Designing an antibody Fv against a SPOR domain-containing protein

The target, a SPOR domain-containing protein from Betaproteobacteria: MANRILSSHDSPGADRCVDVFVRDDGSFGFEEYRRDPEDLRGWQCLNRYGRLAFPTEAEAREAAKSAVPWMSEDAQ

The starting Fv, with heavy chain (HC) and light chain (LC) each numbered sequentially: VH: DVQLQESGPGLVKPSQSLSLTCSVTGYLITVRAWWNWIRQFPGNKLEWMGYIDNSGLTRYNPSLKNRVSITRDTSKNQFFLKLNSVTAEDTARYYCTRVVEEKTYWGQGTLVTVSA VL: DIVMTQSQKFMSTSVGDRVSITCKASQNVYDYLAWYQQKPGQSPKLLIYSASSRFTGVPDRFTGSGSGTDFTLTINNMKSEDLADYFCQQLRSIPGTFGAGTKLELK

The two are predicted to dock like this:
């Protein structure tokens, strides 16, 4: 079964996205995707972070913010 | 499981606007995906009309010029098609689709006839 | 617009046959090519994405091949449930054009 996506967060430039998800075993993870708006195949997985596992959704979210530069909510 | 269901008037008069709803269950339209409208004319020809993505970004088929718009209501988990100034040539079966990781999932389709 | 040409509008075939349906792009679309099956009264269903990857649940008798401009959908050991319309779509650039379709019929 595919992982269940809990949320998706797009980059300011709309060319990147991070999912936070939960696996069948109850562990949480996150992964980064890229796309070209003119390329109709949609979002493509970057396979950067998907093997990391976290016991809670909150920890997965915080790990994503730490690992992915553009995810800082208040950063300039 | 994810379900996409088109709804709207089946008959529209020429020069009016065609408005359709895609109701989505089992997947939030704000989660990573592209949400498309595709139509199939009599004779089976398929035409991609445009998409709205999970963030609200839109892109449209240039052949539809300024006639098409795609919007959404995230609180209802629905997205919409509006096609202005319709003619009999806009008679078609209209589908909504979800695209995730190159995979296209089709709705049920709804027939719209444009006739005086 | 990138024109997608399916030169065979109709193909007569028999159960057990090997069937090849072709699709040609007017310019390079790399492997950004999908194949769909549509039975009467139904929505199209995805068979092949990225030119050669089978979608979940699609039997292995369906094979997609080709890249660039020339693409083929092959059905090995044709079954009666495979009688349908088949469409290709390029996904390289907007407007994501479709071929006109190929209908498989029994001889």
């Amino acid at each position: 079964m595919a992982n269940r996506i809990l949320s998706s967060h797009d980059s300011p430039g709309a060319d990147r996205c991070v999912d936070v998800f939960v696996r069948d075993d109850g562990s949480f993870g996150f992964e980064e995707y890229r796309r070209d708006p003119e390329d109709l195949r949609g979002w493509q997985c970057l396979n950067r972070y998907g093997r990391l596992a976290f016991p809670t959704e909150a920890e997965a979210r915080e790990a994503a913010k730490s690992a992915v530069p553009w995810m800082s909510e208040d950063a300039q | 499981d994810v379900q996409l269901q088109e709804s709207g008037p089946g008959l529209v008069k020429p020069s009016q606007s065609l408005s359709l709803t895609c109701s989505v269950t089992g997947y939030l339209i704000t989660v990573r995906a592209w949400w498309n409208w595709i139509r199939q004319f009599p004779g089976n020809k398929l035409e991609w009309m445009g998409y709205i993505d999970n963030s609200g970004l839109t892109r449209y088929n240039p052949s539809l010029k300024n006639r098409v718009s795609i919007t959404r209501d995230t609180s209802k988990n629905q997205f919409f098609l509006k096609l202005n100034s319709v003619t009999a040539e806009d008679t078609a079966r209209y589908y909504c689709t979800r695209v995730v990781e190159e995979k296209t999932y089709w709705g049920q389709g709804t027939l719209v006839t444009v006739s005086a | 617009d990138i024109v997608m040409t399916q030169s065979q509008k109709f193909m007569s075939t028999s159960v057990g046959d090997r069937v090849s349906i072709t699709c040609k792009a007017s310019q390079n679309v790399y492997d950004y090519l999908a194949w769909y099956q549509q039975k009467p009264g139904q929505s199209p269903k995805l068979l092949i994405y990225s030119a050669s990857s089978r979608f979940t649940g699609v039997p292995d008798r369906f094979t997609g091949s080709g890249s660039g401009t020339d693409f083929t959908l092959t059905i090995n050991n044709m079954k009666s449930e495979d009688l349908a319309d088949y469409f290709c779509q390029q996904l390289r650039s907007i407007p994501g054009t479709f071929g006109a379709g190929t209908k498989l019929e029994l001889k």

All structures and binding changes here were predicted by a computational model, not measured.

Step 1. LC Gly96→Glu made the modelled interface deteriorate sharply. This CDR-L3 glycine had only grazed target Leu40, so there may have been no room for a long, charged side chain. The variant could not be placed reliably on the target, which left that explanation uncertain.

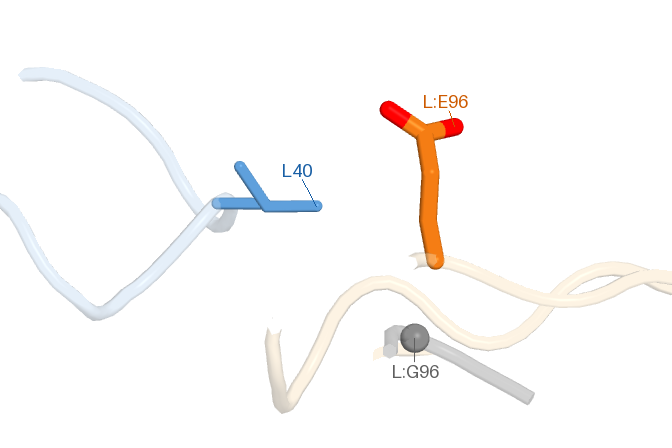
LC Gly96→Glu near target Leu40, with the old side chain gray, the new one orange and target residues blue. Dashes in these pictures mark polar contacts in a single prediction; the text counts only contacts that most of the models share.

Step 2. With HC Ser55→Pro, predicted affinity rose. The CDR-H2 serine had hydrogen-bonded to target Asp10. Proline gave up that bond but lay against Asp10, Ala14 and Trp43, a patch that probably suited its nonpolar ring. HC Asp53 also no longer sat close to the like-charged target Asp10. This variant became the current lead.

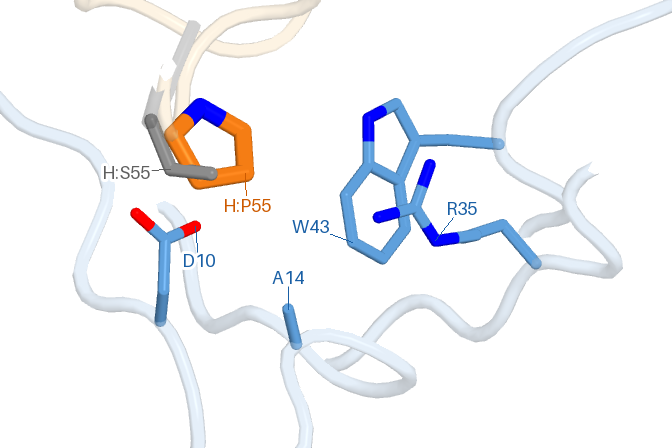
HC Ser55→Pro with target Asp10, Ala14, Arg35 and Trp43.

Step 3. HC Val31→Leu improved the modelled interface and was carried forward. In CDR-H1, valine had rested on target Ile5, while leucine reached Ser7 as well. The longer side chain presumably covered more of this target strand.

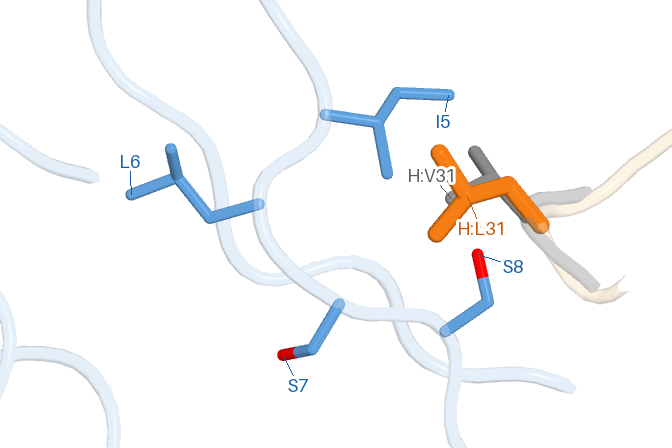
HC Val31→Leu beside target Ile5, Leu6, Ser7 and Ser8.

Step 4. After HC Pro55→Lys, predicted affinity fell steeply. Lysine still touched target Asp10 but formed no salt bridge with it, and the contacts with Ala14 and Trp43 disappeared. A compact ring seemed to fit here much better than a flexible, charged chain.

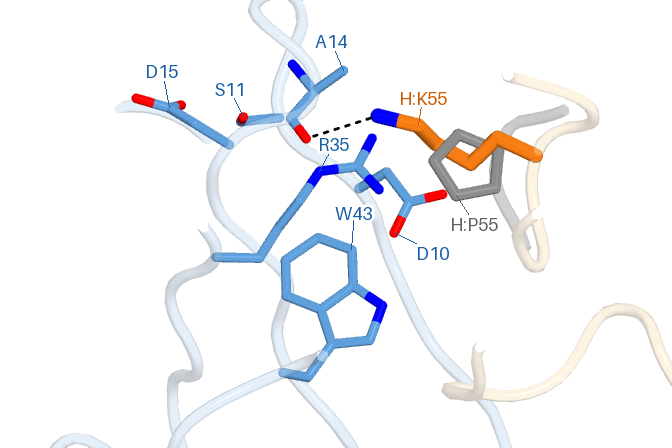
HC Pro55→Lys with target Asp10, Ala14, Trp43 and nearby residues.

Step 5. HC Leu31→Pro caused a large fall in predicted affinity. Proline kept target Ile5 but missed Ser7, and neighboring HC Arg32 lost its hydrogen bonds to target Ser8 and Tyr33. Proline's constrained backbone may have shifted the loop out of position.

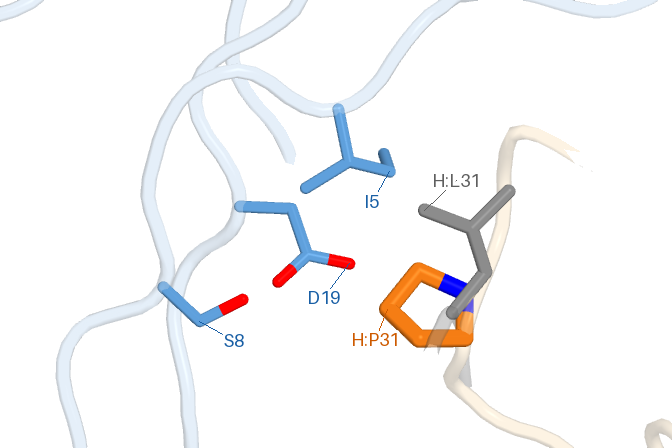
HC Leu31→Pro with target Ile5, Ser8 and Asp19, the old binder laid onto the new pose.

Step 6. HC Trp34→Tyr/HC Pro55→Ser left predicted affinity about level, and neither swap was kept. Tryptophan in CDR-H1 had spread over target Arg35, Pro37, Asp39, Leu40 and Gly42, whereas tyrosine hydrogen-bonded to Arg35 and met Gly42 and Trp43. Serine gave up target Ala14 and Trp43, and HC Asp53 was again close to target Asp10. Given step 2, tyrosine may have offset the loss of proline, but it was not tested alone.

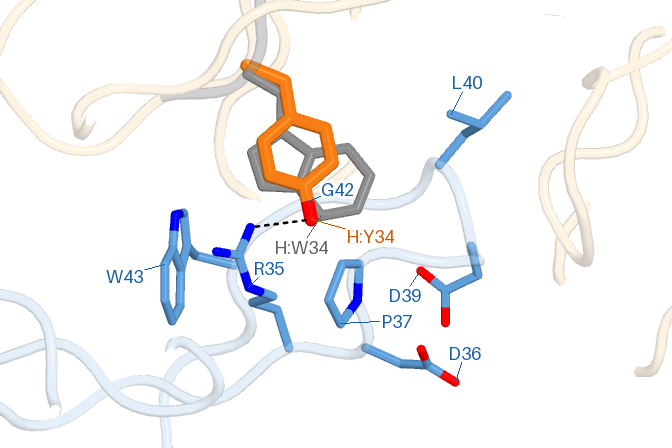
HC Trp34→Tyr with target Arg35, Gly42, Trp43 and the intervening loop.

Step 7. The modelled interface deteriorated with LC Ser50→Tyr. The CDR-L2 serine had made no consistent contact, and the much larger ring only brushed target Arg41. HC Pro55 also lost its contact with target Trp43, so the bulk may have disturbed the fit while adding little.

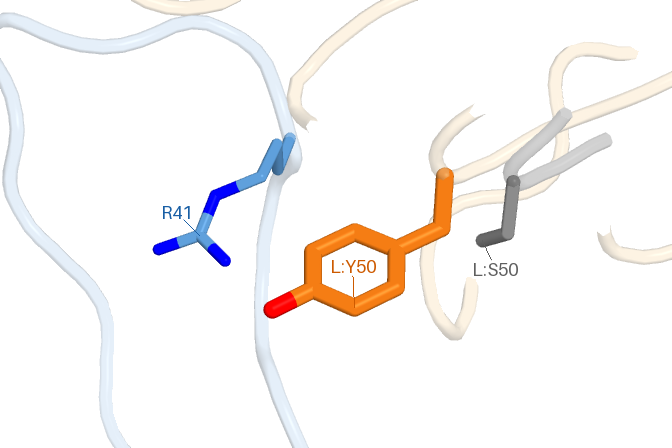
LC Ser50→Tyr near target Arg41.

Step 8. HC Tyr27→Met/HC Arg32→Lys lowered predicted affinity substantially. Tyrosine had leaned on target Ile5, which methionine failed to hold. Lysine retained much of arginine's role, including the salt bridge to target Asp19, but lacked the hydrogen bond to Tyr33. HC Pro55 also came away from target Ala14 and Trp43. Either swap, or both, could have been responsible.

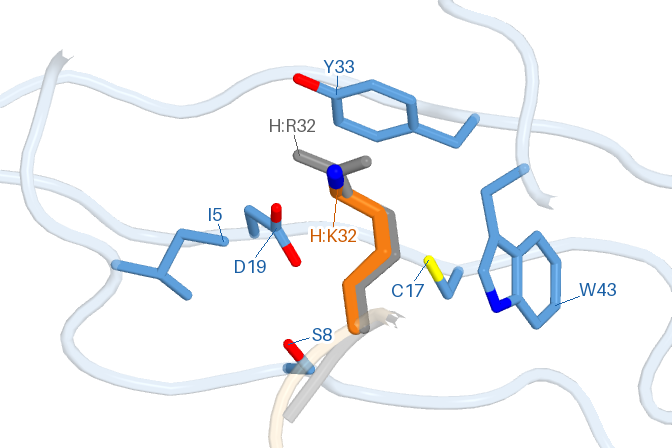
HC Arg32→Lys among target Ile5, Ser8, Cys17, Asp19, Tyr33 and Trp43.

Step 9. LC Ser50→Glu made little difference to predicted affinity and was not kept. Unlike serine, glutamate formed a salt bridge with target Arg41. That arginine was already paired with HC Glu102 and LC Asp31, so another acid perhaps had little to offer.

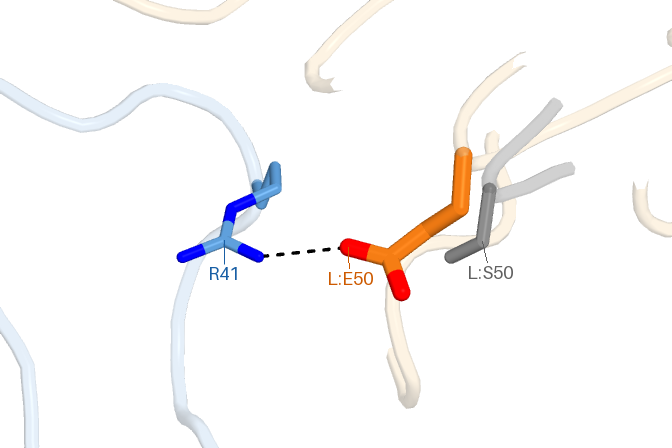
LC Ser50→Glu near target Arg41.

Step 10. Predicted affinity fell with HC Tyr51→Lys. The CDR-H2 tyrosine had hydrogen-bonded to the backbone of target Pro37 and rested against Leu40. Lysine did neither and brought a positive charge near target Arg35. HC Arg59 took over the bond to Pro37, but this apparently could not make up for the lost ring and likely repulsion.

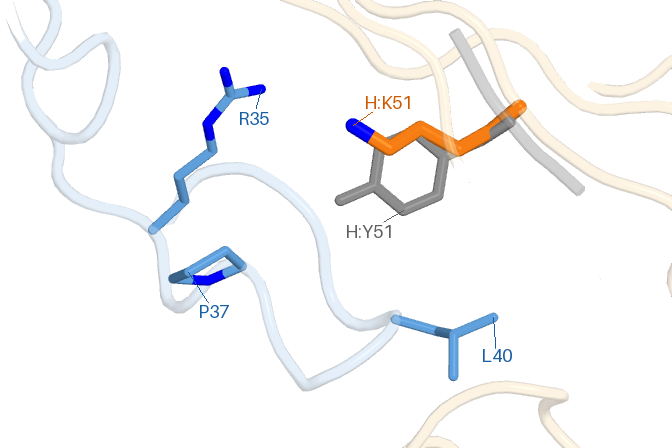
HC Tyr51→Lys with target Arg35, Pro37 and Leu40.

Step 11. Following HC Glu102→Tyr, the modelled interface was essentially no better or worse, and glutamate stayed. The CDR-H3 glutamate had made a salt bridge with target Arg41 and a hydrogen bond with Gln44. Tyrosine simply lay against both residues, suggesting that ring contact could stand in for the polar bonds.

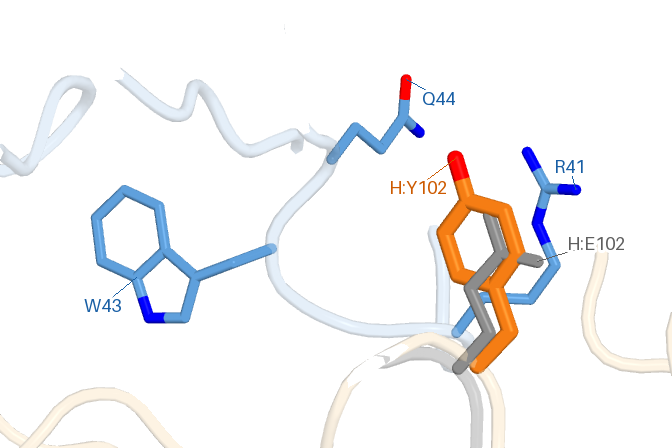
HC Glu102→Tyr with target Arg41, Trp43 and Gln44.

Step 12. HC Thr30→Leu/LC Ile94→Lys made the modelled interface deteriorate. HC position 30 only skimmed target Ser8, before and after. In CDR-L3, isoleucine had sat against target Glu38 and Leu40, while lysine hardly met them and gained no salt bridge. HC Trp34, Tyr51 and Arg59 also lost contacts with target Pro37. The contacts pointed toward lysine as the cause, though the swaps were not separated.

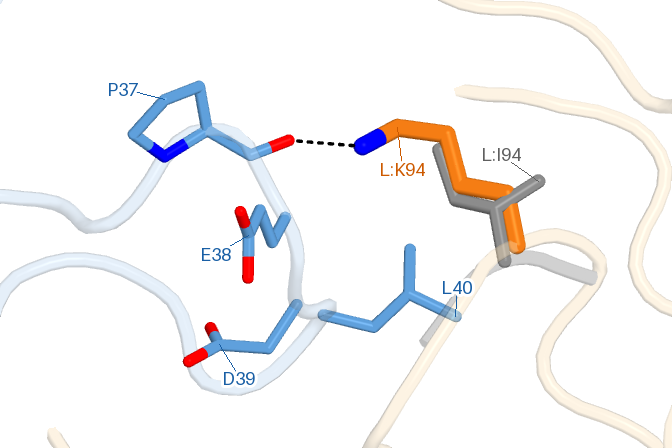
LC Ile94→Lys beside target Pro37, Glu38, Asp39 and Leu40.

Step 13. HC Leu31→Ser sent predicted affinity far down. Where leucine had covered target Ile5 and Ser7, the small polar serine made only glancing contact with Ile5 and Ser8. Nonpolar bulk appeared to matter against this strand.

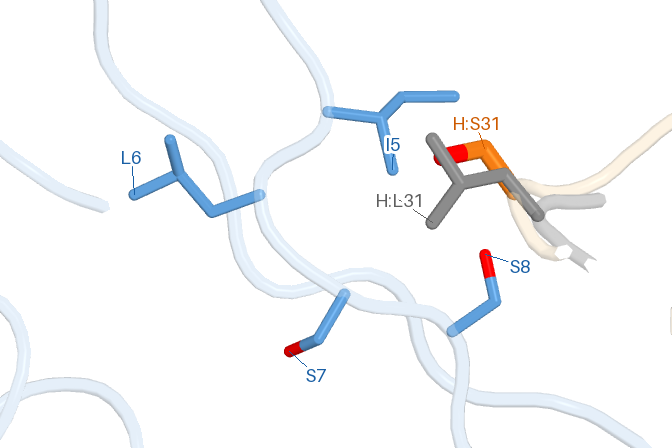
HC Leu31→Ser beside target Ile5, Leu6, Ser7 and Ser8.

Step 14. With HC Trp34→Tyr/HC Glu102→Asp, predicted affinity rose, and both swaps entered the current lead. Tyrosine again traded tryptophan's broad loop contact for a hydrogen bond to target Arg35 and contact with Gly42 and Trp43, this time with HC Pro55 in place. The shorter aspartate preserved the salt bridge to target Arg41 and the hydrogen bond to Gln44. The result was consistent with a benefit from tyrosine, as in step 6, but neither swap could be credited alone.

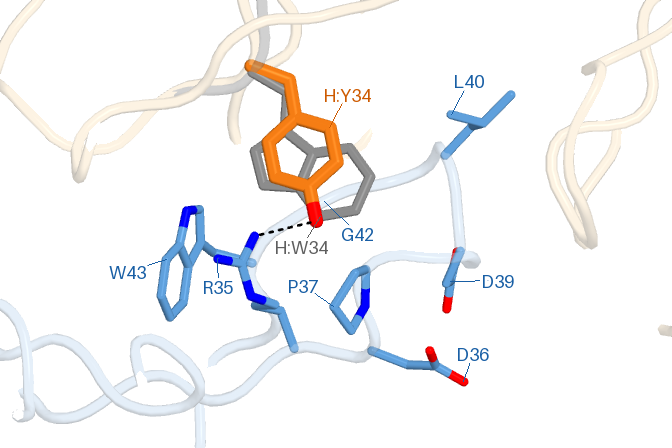
HC Trp34→Tyr with target Arg35, Gly42, Trp43 and the intervening loop.

Step 15. The modelled interface deteriorated greatly after HC Arg32→Phe. Phenylalanine occupied the same site among target Cys17, Asp19, Tyr33 and Trp43, but could form neither the salt bridge to Asp19 nor the hydrogen bond to Tyr33. HC Pro55 again lost target Ala14 and Trp43. Filling the space was apparently not enough without arginine's charged, hydrogen-bonding tip.

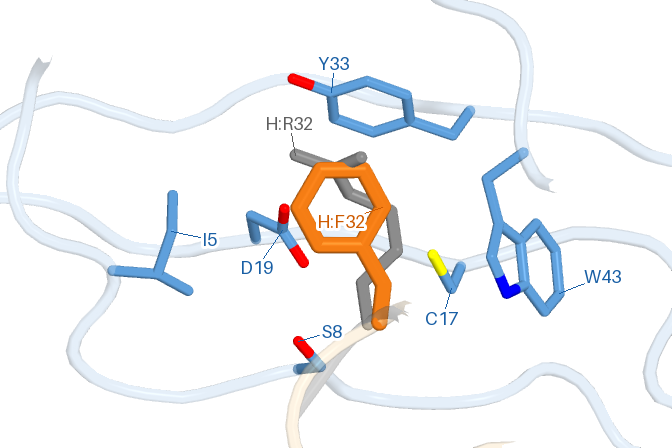
HC Arg32→Phe among target Ile5, Ser8, Cys17, Asp19, Tyr33 and Trp43.

Step 16. HC Thr30→Ser left predicted affinity about where it was, and threonine was retained. Both residues had only marginal contact with target Ser8, so the missing methyl group probably mattered little.

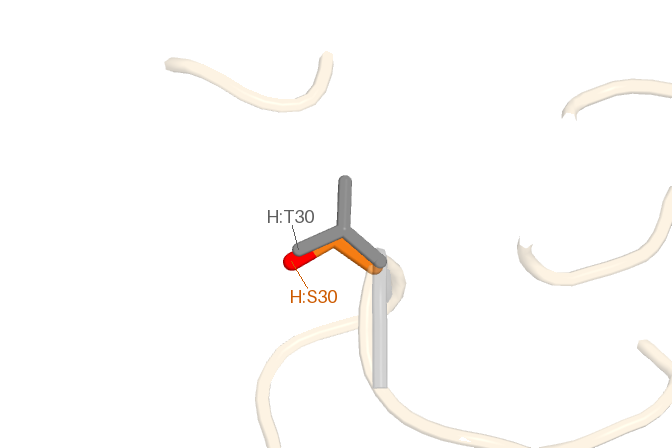
HC Thr30→Ser, with no target residue close enough to be drawn.

Step 17. Predicted affinity held steady with LC Ile94→Val, which was not adopted. Like isoleucine, valine nestled against target Glu38 and Leu40 and made a backbone hydrogen bond with Glu38. A slightly smaller branched side chain seemed sufficient.

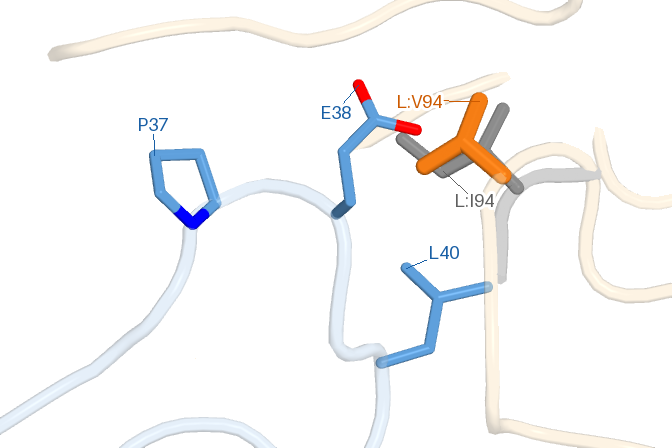
LC Ile94→Val with target Pro37, Glu38 and Leu40.

Step 18. HC Leu31→Val/LC Ser93→Ala lowered predicted affinity. Valine kept target Ile5 but lost Ser7, while LC position 93 in CDR-L3 remained only lightly in touch with target Glu38 and Leu40. Reversing step 3 was the likely cause, although alanine was never tested alone.

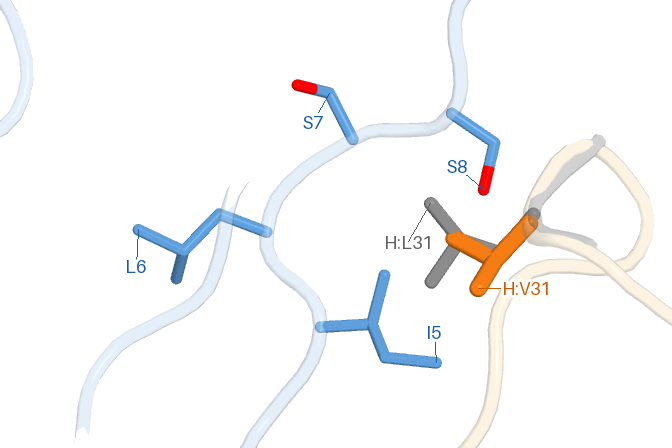
HC Leu31→Val beside target Ile5, Leu6, Ser7 and Ser8.

The best design was the lead from step 14, carrying HC Val31→Leu/HC Trp34→Tyr/HC Ser55→Pro/HC Glu102→Asp. Its predicted affinity was far above that of the starting Fv, and its interface was modelled with confidence.

The final sequence: VH: DVQLQESGPGLVKPSQSLSLTCSVTGYLITLRAYWNWIRQFPGNKLEWMGYIDNPGLTRYNPSLKNRVSITRDTSKNQFFLKLNSVTAEDTARYYCTRVVEDKTYWGQGTLVTVSA VL: DIVMTQSQKFMSTSVGDRVSITCKASQNVYDYLAWYQQKPGQSPKLLIYSASSRFTGVPDRFTGSGSGTDFTLTINNMKSEDLADYFCQQLRSIPGTFGAGTKLELK

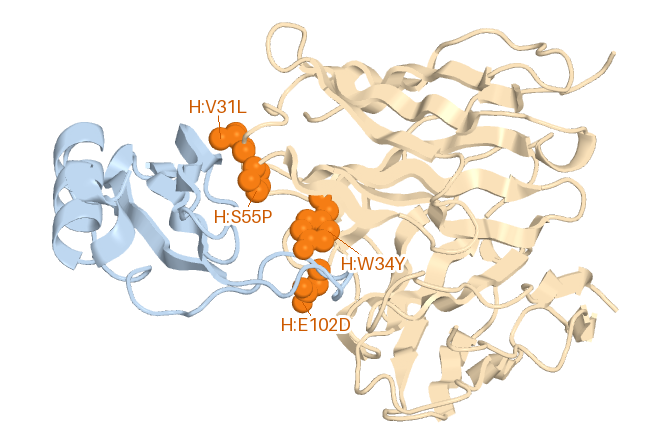
The whole final complex, with the target pale blue, the binder pale orange and the side chains that differ from the start as orange spheres.

Along the target's strands, the predictions favored leucine at HC 31, long and nonpolar enough to cover Ile5 and Ser7, and arginine at HC 32, bonded to Asp19 and Tyr33. They also favored a compact proline at HC 55, against target Asp10, Ala14 and Trp43.

Around the target loop from Arg35 to Gln44, they favored tyrosine at HC 51 for Pro37 and Leu40, and a branched nonpolar residue at LC 94 for Glu38 and Leu40. Tyrosine at HC 34, bonded to target Arg35, was favored together with aspartate at HC 102, paired with target Arg41. Further salt bridges from HC Asp53, HC Arg59 and LC Asp31 to target Arg35, Glu38 and Arg41, respectively, and the hold of LC Leu91 on target Leu40, were present in the final model but never tested directly.

The predictions argued against proline or serine at HC 31, phenylalanine at HC 32, lysine at HC 51 or 55, tyrosine at LC 50 and, with less certainty, lysine at LC 94 and glutamate at LC 96. An extra salt bridge to the already well-paired target Arg41 brought no clear predicted gain.